# Antibody Fv variants against a Streptomyces maturase-domain protein

A tryptophan in a helix near the C terminus is the most distinctive residue of this site, which also includes serine, alanine and threonine in helices and a pair of loop arginines. The target is a group II intron maturase-specific domain-containing protein from Streptomyces, possibly a single domain of it. All structures and outcomes here come from computer prediction, not from experiment.

Target sequence: MVHGTKADAETLREEIAEVLTTMGLRLSPEKTLITHIEQGLDFLGWHIQRHRKPGTNRHYVYTYPAKKALRAVMAKVKTLCREVGTNQPLDALLVRINPAVRGWCAYFRPGVSFATFSYLRNYMWHTVWRWVQRKHPKTGRKKIFGRYCGRRSWWTGETRELFNPITVGTTRYRYRGLTIPTPWDATG

Starting Fv: VH: EVQLVQSGAEVKKPGSSVKVSCKASGGIFRYLMISWVRQAPGQGLEWMGGYIVAYDIANYAQKFQGRVTITADESTSTAYMELSSLRSEDTAVYYCARSDFFSPYSSSNYFQALEYWGQGTLVTVSS VL: DIQMTQSPSSLSASVGDRVTITCRASQSIGTYLNWYQQKPGKAPKLLIYDASTLQSGVPSRFSGSGSGTDFTLTISSLQPEDFATYYCQQWDGFRGTFGQGTKLEIK

Here is the predicted structure of the unmutated complex.
């Protein structure tokens, strides 16, 4: 429903404010956005949109990371992988990546964020793979995997492991089946 | 819908080879890890090896190293397990199973939880 | 090579009973343990992963616990459909070792 009565619009605003309060956010009266929430809006890095729950007649307001916010943290991870020289140990890369991604995930933890965190996890794993591949250009893939991922299939240095976004608890039900827009889905 | 469909039962002579297929549907094949697990009659489950499709990485149980080869064909979304130098004790049901470890939609974290299994393929080795 | 030992090898129980199956690893494996159920003539079905996390669609009467070397699968109130063979599995990134199995039979 894109439009409704004044009473419906006030009810939706109250629902949005309630959800934002759960996430530690508060609407300014001057910036309250009541119209067209069925089409979605971005606010403070969040995407806020009213959706019909699949298989039902019910509509809910969902909050999850905005596409721009996801692209920004992915770009940050890629940049860190370019900046950290491959002559350094894996731990040196992880020291840079982990705080940035942990902080980003902590900010978005209150929302319906699991699908986004799972996507970020996948991106991070493959981006670190490319860095390790550059570090060891003449080493076979099985040997690289065994050295750095062998126990948990997850990037592990001498003193720490890569932060895994999906280990962050979220306050909403895990979300399956919804696809966020991503560049790699084009192969699809 | 997620499915793994395996090739049909085979009867083989000692010393020959068998190649079992496992066609995956649902999800994105490139992001799967495919495992092969066998079960001799009246016996428990025995892991034979696994294969990471995206990176062409195979890992085999030590018992089968040198006799087993796991491959995949992305164009048909099909994994294969070939076991050579067959002996009568290789008579078993051979299962393929998948883990969505590399999928952005998987709930699996750090491990090879075998979420979906094929129907099994009976391989009988007899003279 | 890590060995997984299940106990008991077989168990008879009645509908409604509380059932406990244990799995012991020869060395510490953290929480990297899965539980599977297998009925005759069928492929195994994942019940629990990461020692205690219930797979989607698995009834809440199933639970898993443990870390390190000792792990337990519990069925709080046995149902007729729960009579099956149960396997624990550990993994070390390159291998997935199964226990020998526990056959749960109707009494």
């Amino acid at each position: 429903m894109v439009h409704g009565t004044k009473a419906d619009a006030e009810t939706l605003r109250e629902e949005i404010a309630e959800v934002l309060t759960t996430m530690g956010l508060r609407l300014s009266p001057e910036k309250t956005l009541i119209t067209h929430i069925e089409q979605g809006l971005d606010f403070l890095g969040w995407h806020i949109q009213r959706h019909r729950k699949p298989g039902t007649n019910r509509h809910y307001v969902y909050t999850y990371p905005a596409k721009k916010a996801l692209r920004a943290v992915m770009a940050k991870v890629k940049t860190l992988c370019r900046e950290v020289g491959t002559n350094q140990p894996l731990d040196a890369l992880l020291v840079r990546i982990n705080p940035a991604v942990r902080g980003w995930c902590a900010y978005f933890r209150p929302g319906v964020s699991f699908a986004t965190f799972s996507y970020l996890r996948n991106y991070m794993w493959h981006t670190v793979w490319r860095w390790v591949q550059r570090k060891h250009p003449k080493t076979g893939r099985k040997k690289i995997f065994g050295r750095y991922c062998g126990r948990r299939s997850w990037w592990t240095g001498e003193t720490r492991e890569l932060f895994n976004p999906i280990t962050v608890g979220t306050t909403r039900y895990r979300y399956r089946g919804l696809t966020i827009p991503t560049p790699w889905d084009a192969t699809g | 819908e997620v499915q793994l469909v395996q090739s049909g039962a085979e009867v083989k002579k000692p010393g020959s080879s068998v190649k079992v297929s496992c066609k995956a549907s649902g999800g994105i094949f490139r992001y799967l890890m495919i495992s092969w697990v066998r079960q001799a009659p009246g016996q428990g489950l025995e892991w034979m090896g696994g294969y990471i499709v995206a990176y062409d990485i195979a890992n085999y149980a030590q018992k089968f190293q040198g006799r087993v080869t796991i491959t995949a064909d992305e164009s048909t979304s099909t994994a294969y397990m070939e076991l050579s130098s067959l002996r009568s004790e290789d008579t078993a049901v051979y299962y393929c199973a998948r883990s969505d470890f590399f999928s952005p939609y998987s709930s699996s974290n750090y491990f090879q939880a075998l979420e979906y299994w094929g129907q099994g393929t009976l391989v009988t080795v007899s003279s | 090579d890590i060995q997984m030992t299940q106990s008991p090898s077989s168990l008879s129980a009645s509908v409604g009973d509380r059932v406990t199956i244990t799995c012991r690893a020869s060395q510490s494996i953290g929480t990297y343990l899965n539980w599977y159920q297998q009925k005759p003539g069928k492929a195994p079905k994942l019940l629990i992963y990461d020692a205690s996390t219930l797979q989607s669609g698995v009834p809440s009467r199933f639970s898993g616990s443990g870390s390190g070397t000792d792990f337990t699968l519990t069925i709080s109130s046995l149902q007729p459909e729960d009579f099956a063979t149960y396997y624990c599995q550990q993994w070390d990134g390159f291998r997935g070792t199964f226990g020998q199995g526990t056959k749960l039979e109707i009494k």

Binder residues are marked HC (heavy chain) or LC (light chain) and numbered sequentially along each chain, not by an antibody scheme. Each mutant is made from, and compared with, the template, meaning the best design so far.

## HC Y31F and Y55F

Changing Y to F at HC positions 31 and 55 is expected to reduce affinity sharply. In CDR-H2, HC Y55 lies against target W125, H126 and W129, hydrogen-bonds to H126 and makes a backbone hydrogen bond with R141. HC Y31 only grazes target N122 and H126. The mutant cannot be placed reliably; losing the position 55 hydroxyl is a plausible cause, though the changes are not separated.

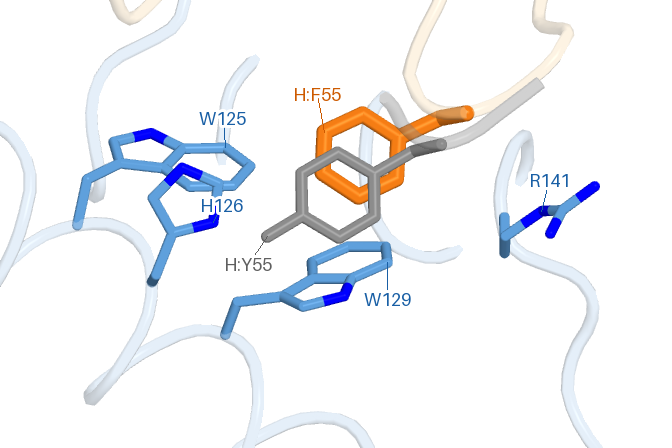
HC Y55F with target W125, H126, W129 and R141, with the old side chain gray, the new one orange and target residues blue. The close-ups each come from a single predicted structure, whose polar contacts are dashed; the text goes by what most predictions agree on, which may be fewer bonds.

## HC N59L and F101E

N to L at HC position 59, with F to E at HC position 101, is computed to be highly unfavorable. HC N59 brushes target K142, and HC F101 rests on target S153. No dependable complex emerges, perhaps because a carboxylate is costly to bury in place of a ring.

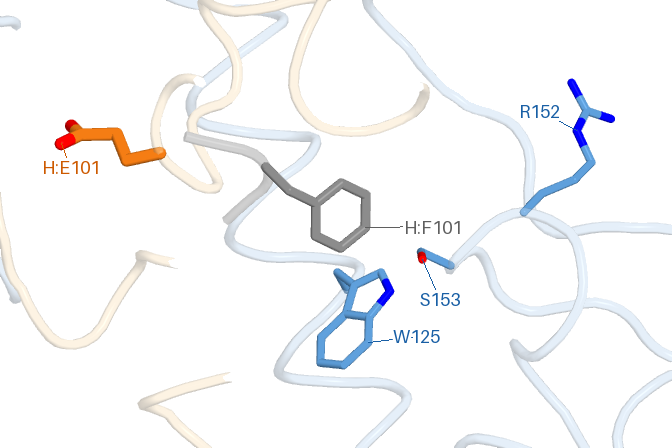
HC F101E, overlaid on the template pose, with target W125, R152 and S153.

## HC M33A and Y55F

A mutant with M to A at HC position 33 and Y to F at HC position 55 is predicted to bind far more weakly. Its placement is uncertain. HC M33 has no stable target contact, so suspicion again falls on the lost hydroxyl, although alanine could also weaken support for the loops.

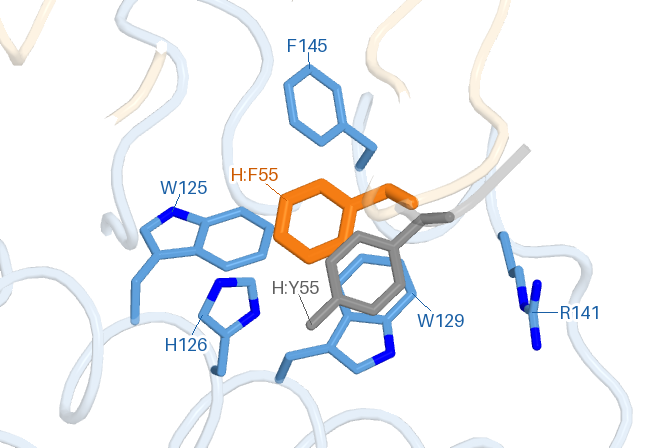
HC Y55F, overlaid on the template pose, with target W125, H126, W129, R141 and F145.

## HC V53I and Q112N

V to I at HC position 53, with Q to N at HC position 112, is expected to enhance affinity, and this mutant becomes the template. Neither position contacts the target steadily, before or after. However, HC F102 gains packing against target R121, S153 and W154, while HC F101 loses its packing on S153 and HC Y110 on W154 and N164. These conservative changes may act indirectly, reseating CDR-H3 around HC F102.

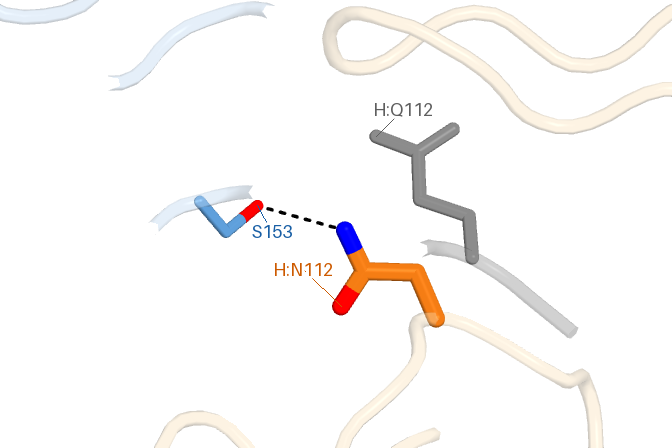
HC Q112N with target S153.

## HC I57W and Y105L

I to W at HC position 57, with Y to L at HC position 105, is predicted to be strongly deleterious. HC I57 nestles among target W129, R141, K142 and F145, whereas HC Y105 skims target A186 and T187. Tryptophan may overfill the isoleucine's space, but there is no reliable mutant structure to confirm this.

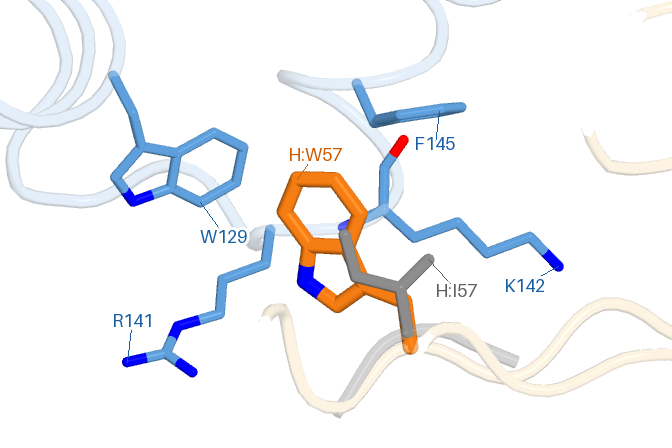
HC I57W, overlaid on the template pose, with target W129, R141, K142 and F145.

## HC Y55H and Y110R

Y to H at HC position 55, with Y to R at HC position 110, is expected to reduce affinity. The histidine retains packing on target W125 and W129 and the hydrogen bonds with H126 and R141, but loses packing on H126. A smaller polar ring thus seems a partial substitute. Neither residue at HC position 110 has a steady contact in this background, though the added charge may matter.

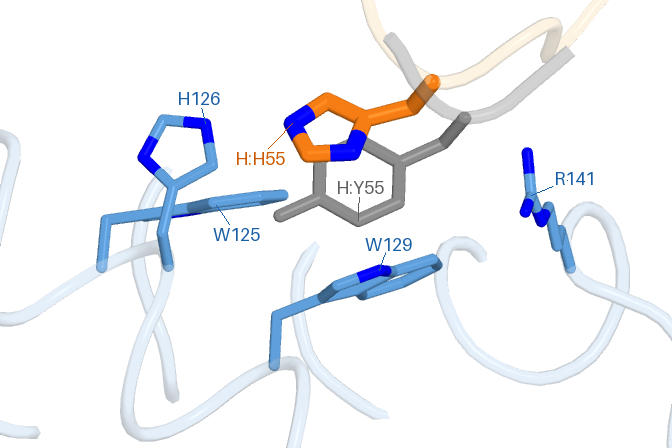
HC Y55H with target W125, H126, W129 and R141.

## HC Y55F and S103D

Pairing Y to F at HC position 55 with S to D at HC position 103 is computed to be very unfavorable. HC S103 makes a backbone hydrogen bond with target R121. Aspartate could in principle pair with that arginine, but alongside the loss of the tyrosine hydroxyl it yields no convincing complex.

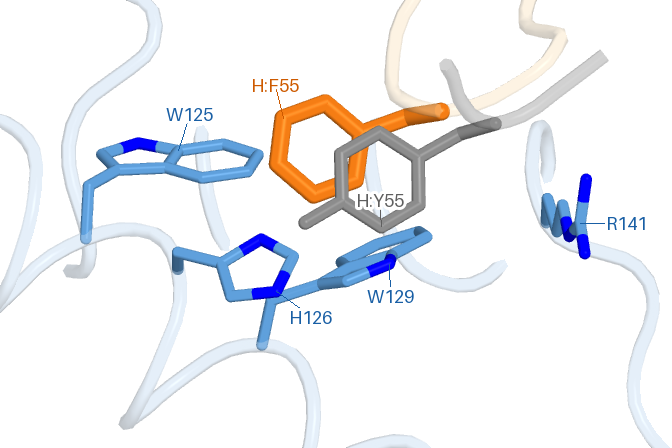
HC Y55F with target W125, H126, W129 and R141.

## HC Y31R and Y55F

With Y to R at HC position 31 and Y to F at HC position 55, the Fv is predicted to bind much more weakly. Its orientation is unresolved. The phenylalanine side chain cannot hydrogen-bond to target H126 as tyrosine does, and arginine brings positive charge toward an already basic target; either could contribute.

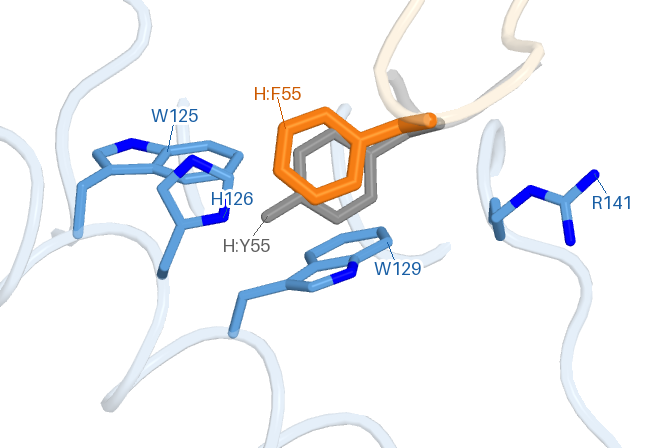
HC Y55F beside target W125, H126, W129 and R141.

## HC S103V and Y110D

S to V at HC position 103, with Y to D at HC position 110, is predicted to be severely deleterious. No trustworthy arrangement is found. Branched valine might distort the loop where HC S103 makes its backbone bond with target R121, and HC Y110, though lacking steady contacts, might help shape that loop.

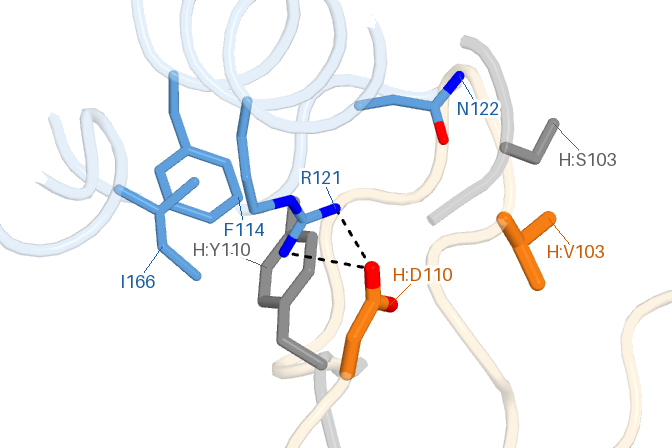
HC S103V and Y110D with target F114, R121, N122 and I166.

## HC F102R and LC F94A

F to R at HC position 102, with F to A at LC position 94, is expected to reduce affinity greatly. HC F102 sits against target R121, W125, S153 and W154, with a backbone hydrogen bond to N122, while LC F94 leans on target F145. The mutant has no well-defined placement, plausibly because it gives up aromatic packing at both patches.

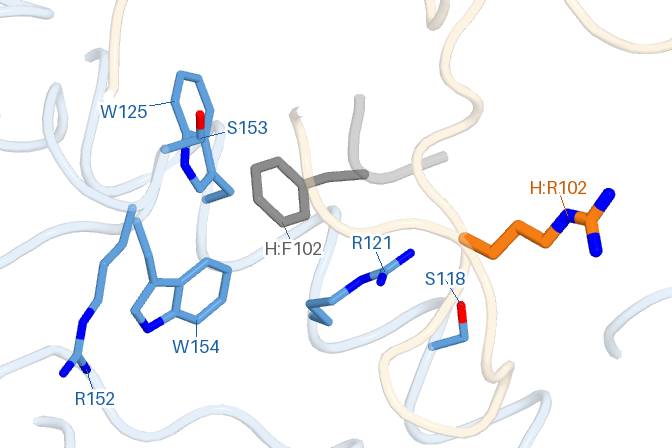
HC F102R, overlaid on the template pose, with target S118, R121, W125, R152, S153 and W154.

## HC Y55S and N59K

Y to S at HC position 55, with N to K at HC position 59, is computed to be strongly unfavorable. In this template HC N59 packs against and hydrogen-bonds to target K142, which could repel a lysine. Serine is probably too short to replace the ring against target W125 and W129. The mutant complex is too uncertain to distinguish these effects.

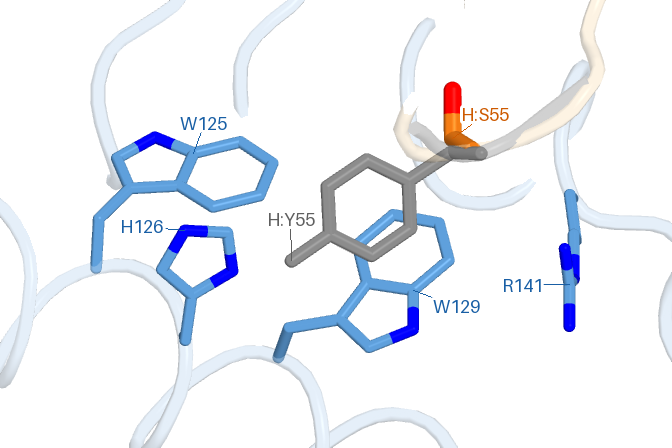
HC Y55S, overlaid on the template pose, with target W125, H126, W129 and R141.

## HC Y105W and LC G93Y

Y to W at HC position 105, with G to Y at LC position 93, is predicted to be neutral, so the template stays. HC W105 packs against target W184 and D185, replacing glancing contact with A186 and T187. LC Y93 meets target G146 but lacks the glycine's backbone-to-backbone hydrogen bond with target R151. Packing also shifts elsewhere in CDR-H3, and gains and losses may cancel.

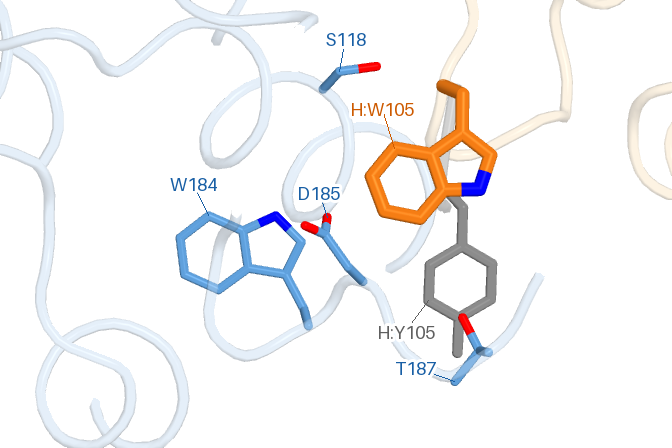
HC Y105W, with the template overlaid on the new pose, beside target S118, W184, D185 and T187.

## HC F111H and LC G30E

The mutant with F to H at HC position 111 and G to E at LC position 30 is predicted to bind more tightly and becomes the template. HC position 111 has no stable contact either way. LC E30 lightly touches target R152, suggesting charge attraction. The Fv also shifts, losing the HC Y55 hydrogen bond to target H126, HC I57 packing on target K142 and the HC S106 backbone bond to target S118. These contacts do not readily explain the gain.

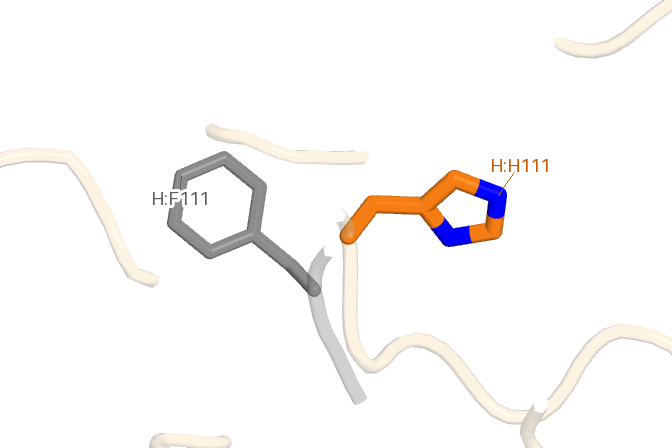
HC F111H, with the template overlaid on the new pose and no target residue close enough to draw.

## HC F102L and Y105S

F to L at HC position 102, with Y to S at HC position 105, is expected to leave affinity about unchanged and is not kept. HC F102 has no steady contact in the shifted template. After a further shift, HC L102 packs against target Y64 and makes a backbone hydrogen bond with Y62. This may offset the loss of faint contacts between HC Y105 and target W184, A186 and T187.

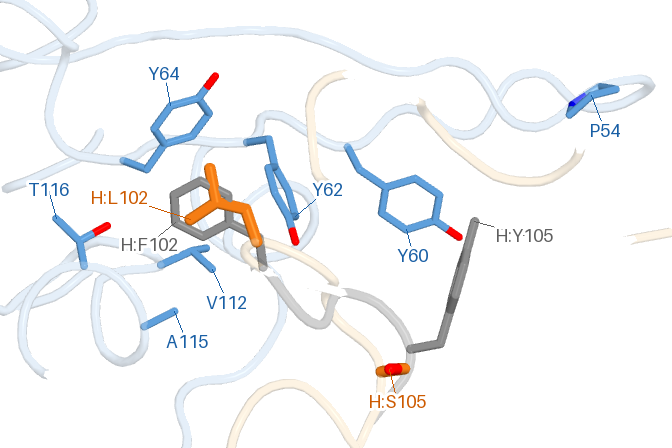
HC F102L and Y105S with target P54, Y60, Y62, Y64, V112, A115 and T116.

## HC F102R and LC D92Y

F to R at HC position 102, with D to Y at LC position 92, is predicted to be highly deleterious. Neither original residue holds a steady contact. The Fv moves, placing HC R102 against target Y64 and LC Y92 loosely beside target R121, N122, W125 and S153. Both changes make the binder more positive, which may suit this basic target poorly.

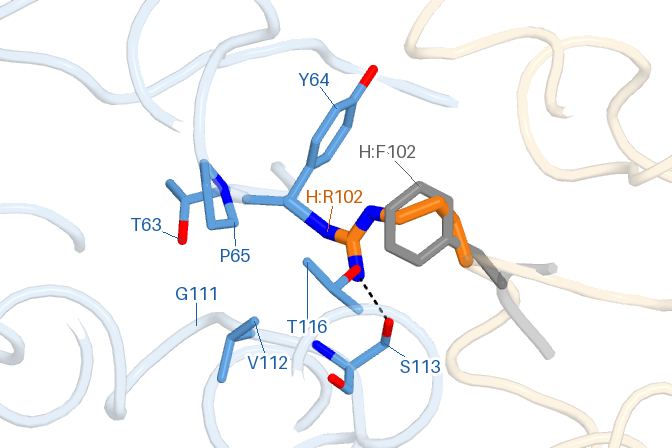
HC F102R with target T63, Y64, P65, G111, V112, S113 and T116.

## HC Y55R and S107D

Y to R at HC position 55, with S to D at HC position 107, is computed to be very unfavorable. Neither position has a stable contact in this template, and the mutant cannot be positioned with confidence, so contacts leave the result unexplained.

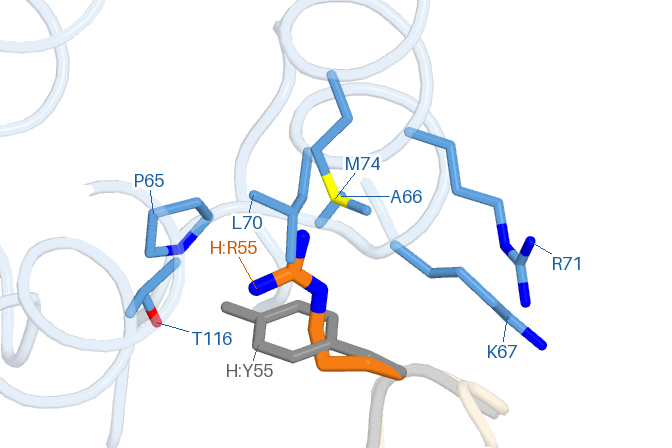
HC Y55R, overlaid on the template pose, with target P65, A66, K67, L70, R71, M74 and T116.

## HC V53I, F111H and Q112N with LC G30E

The best design carries these four changes. It is predicted to bind far more tightly than the starting Fv, with moderate confidence in the modelled interface.

Final Fv: VH: EVQLVQSGAEVKKPGSSVKVSCKASGGIFRYLMISWVRQAPGQGLEWMGGYIIAYDIANYAQKFQGRVTITADESTSTAYMELSSLRSEDTAVYYCARSDFFSPYSSSNYHNALEYWGQGTLVTVSS VL: DIQMTQSPSSLSASVGDRVTITCRASQSIETYLNWYQQKPGKAPKLLIYDASTLQSGVPSRFSGSGSGTDFTLTISSLQPEDFATYYCQQWDGFRGTFGQGTKLEIK

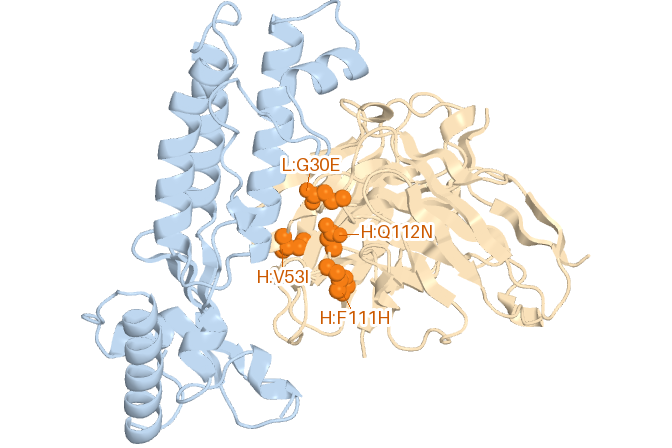
The whole final complex, with the target pale blue, the binder pale orange and side chains that differ from the start as orange spheres.

## What this target wants from a binder

In the earlier poses, HC Y55, I57 and F102 and LC F94 carry the interface around target W125, W129 and F145. The final pose loosens several of these contacts, so their roles are uncertain; it has HC Y105 near target W184 and LC E30 near target R152.

Because every change is paired with another, preferences at single positions are inferences. The predictions favor tyrosine at HC 55, isoleucine at HC 57, a hydrophobic residue at HC 102 and phenylalanine at LC 94, along with HC I53 paired with N112, and HC H111 paired with an acidic LC 30. HC 105 appears more tolerant of size. The predictions disfavor mutants that replace HC Y55, even with phenylalanine, enlarge HC 57, alter HC N59 or S103, or put glutamate at HC 101 or arginine at HC 102.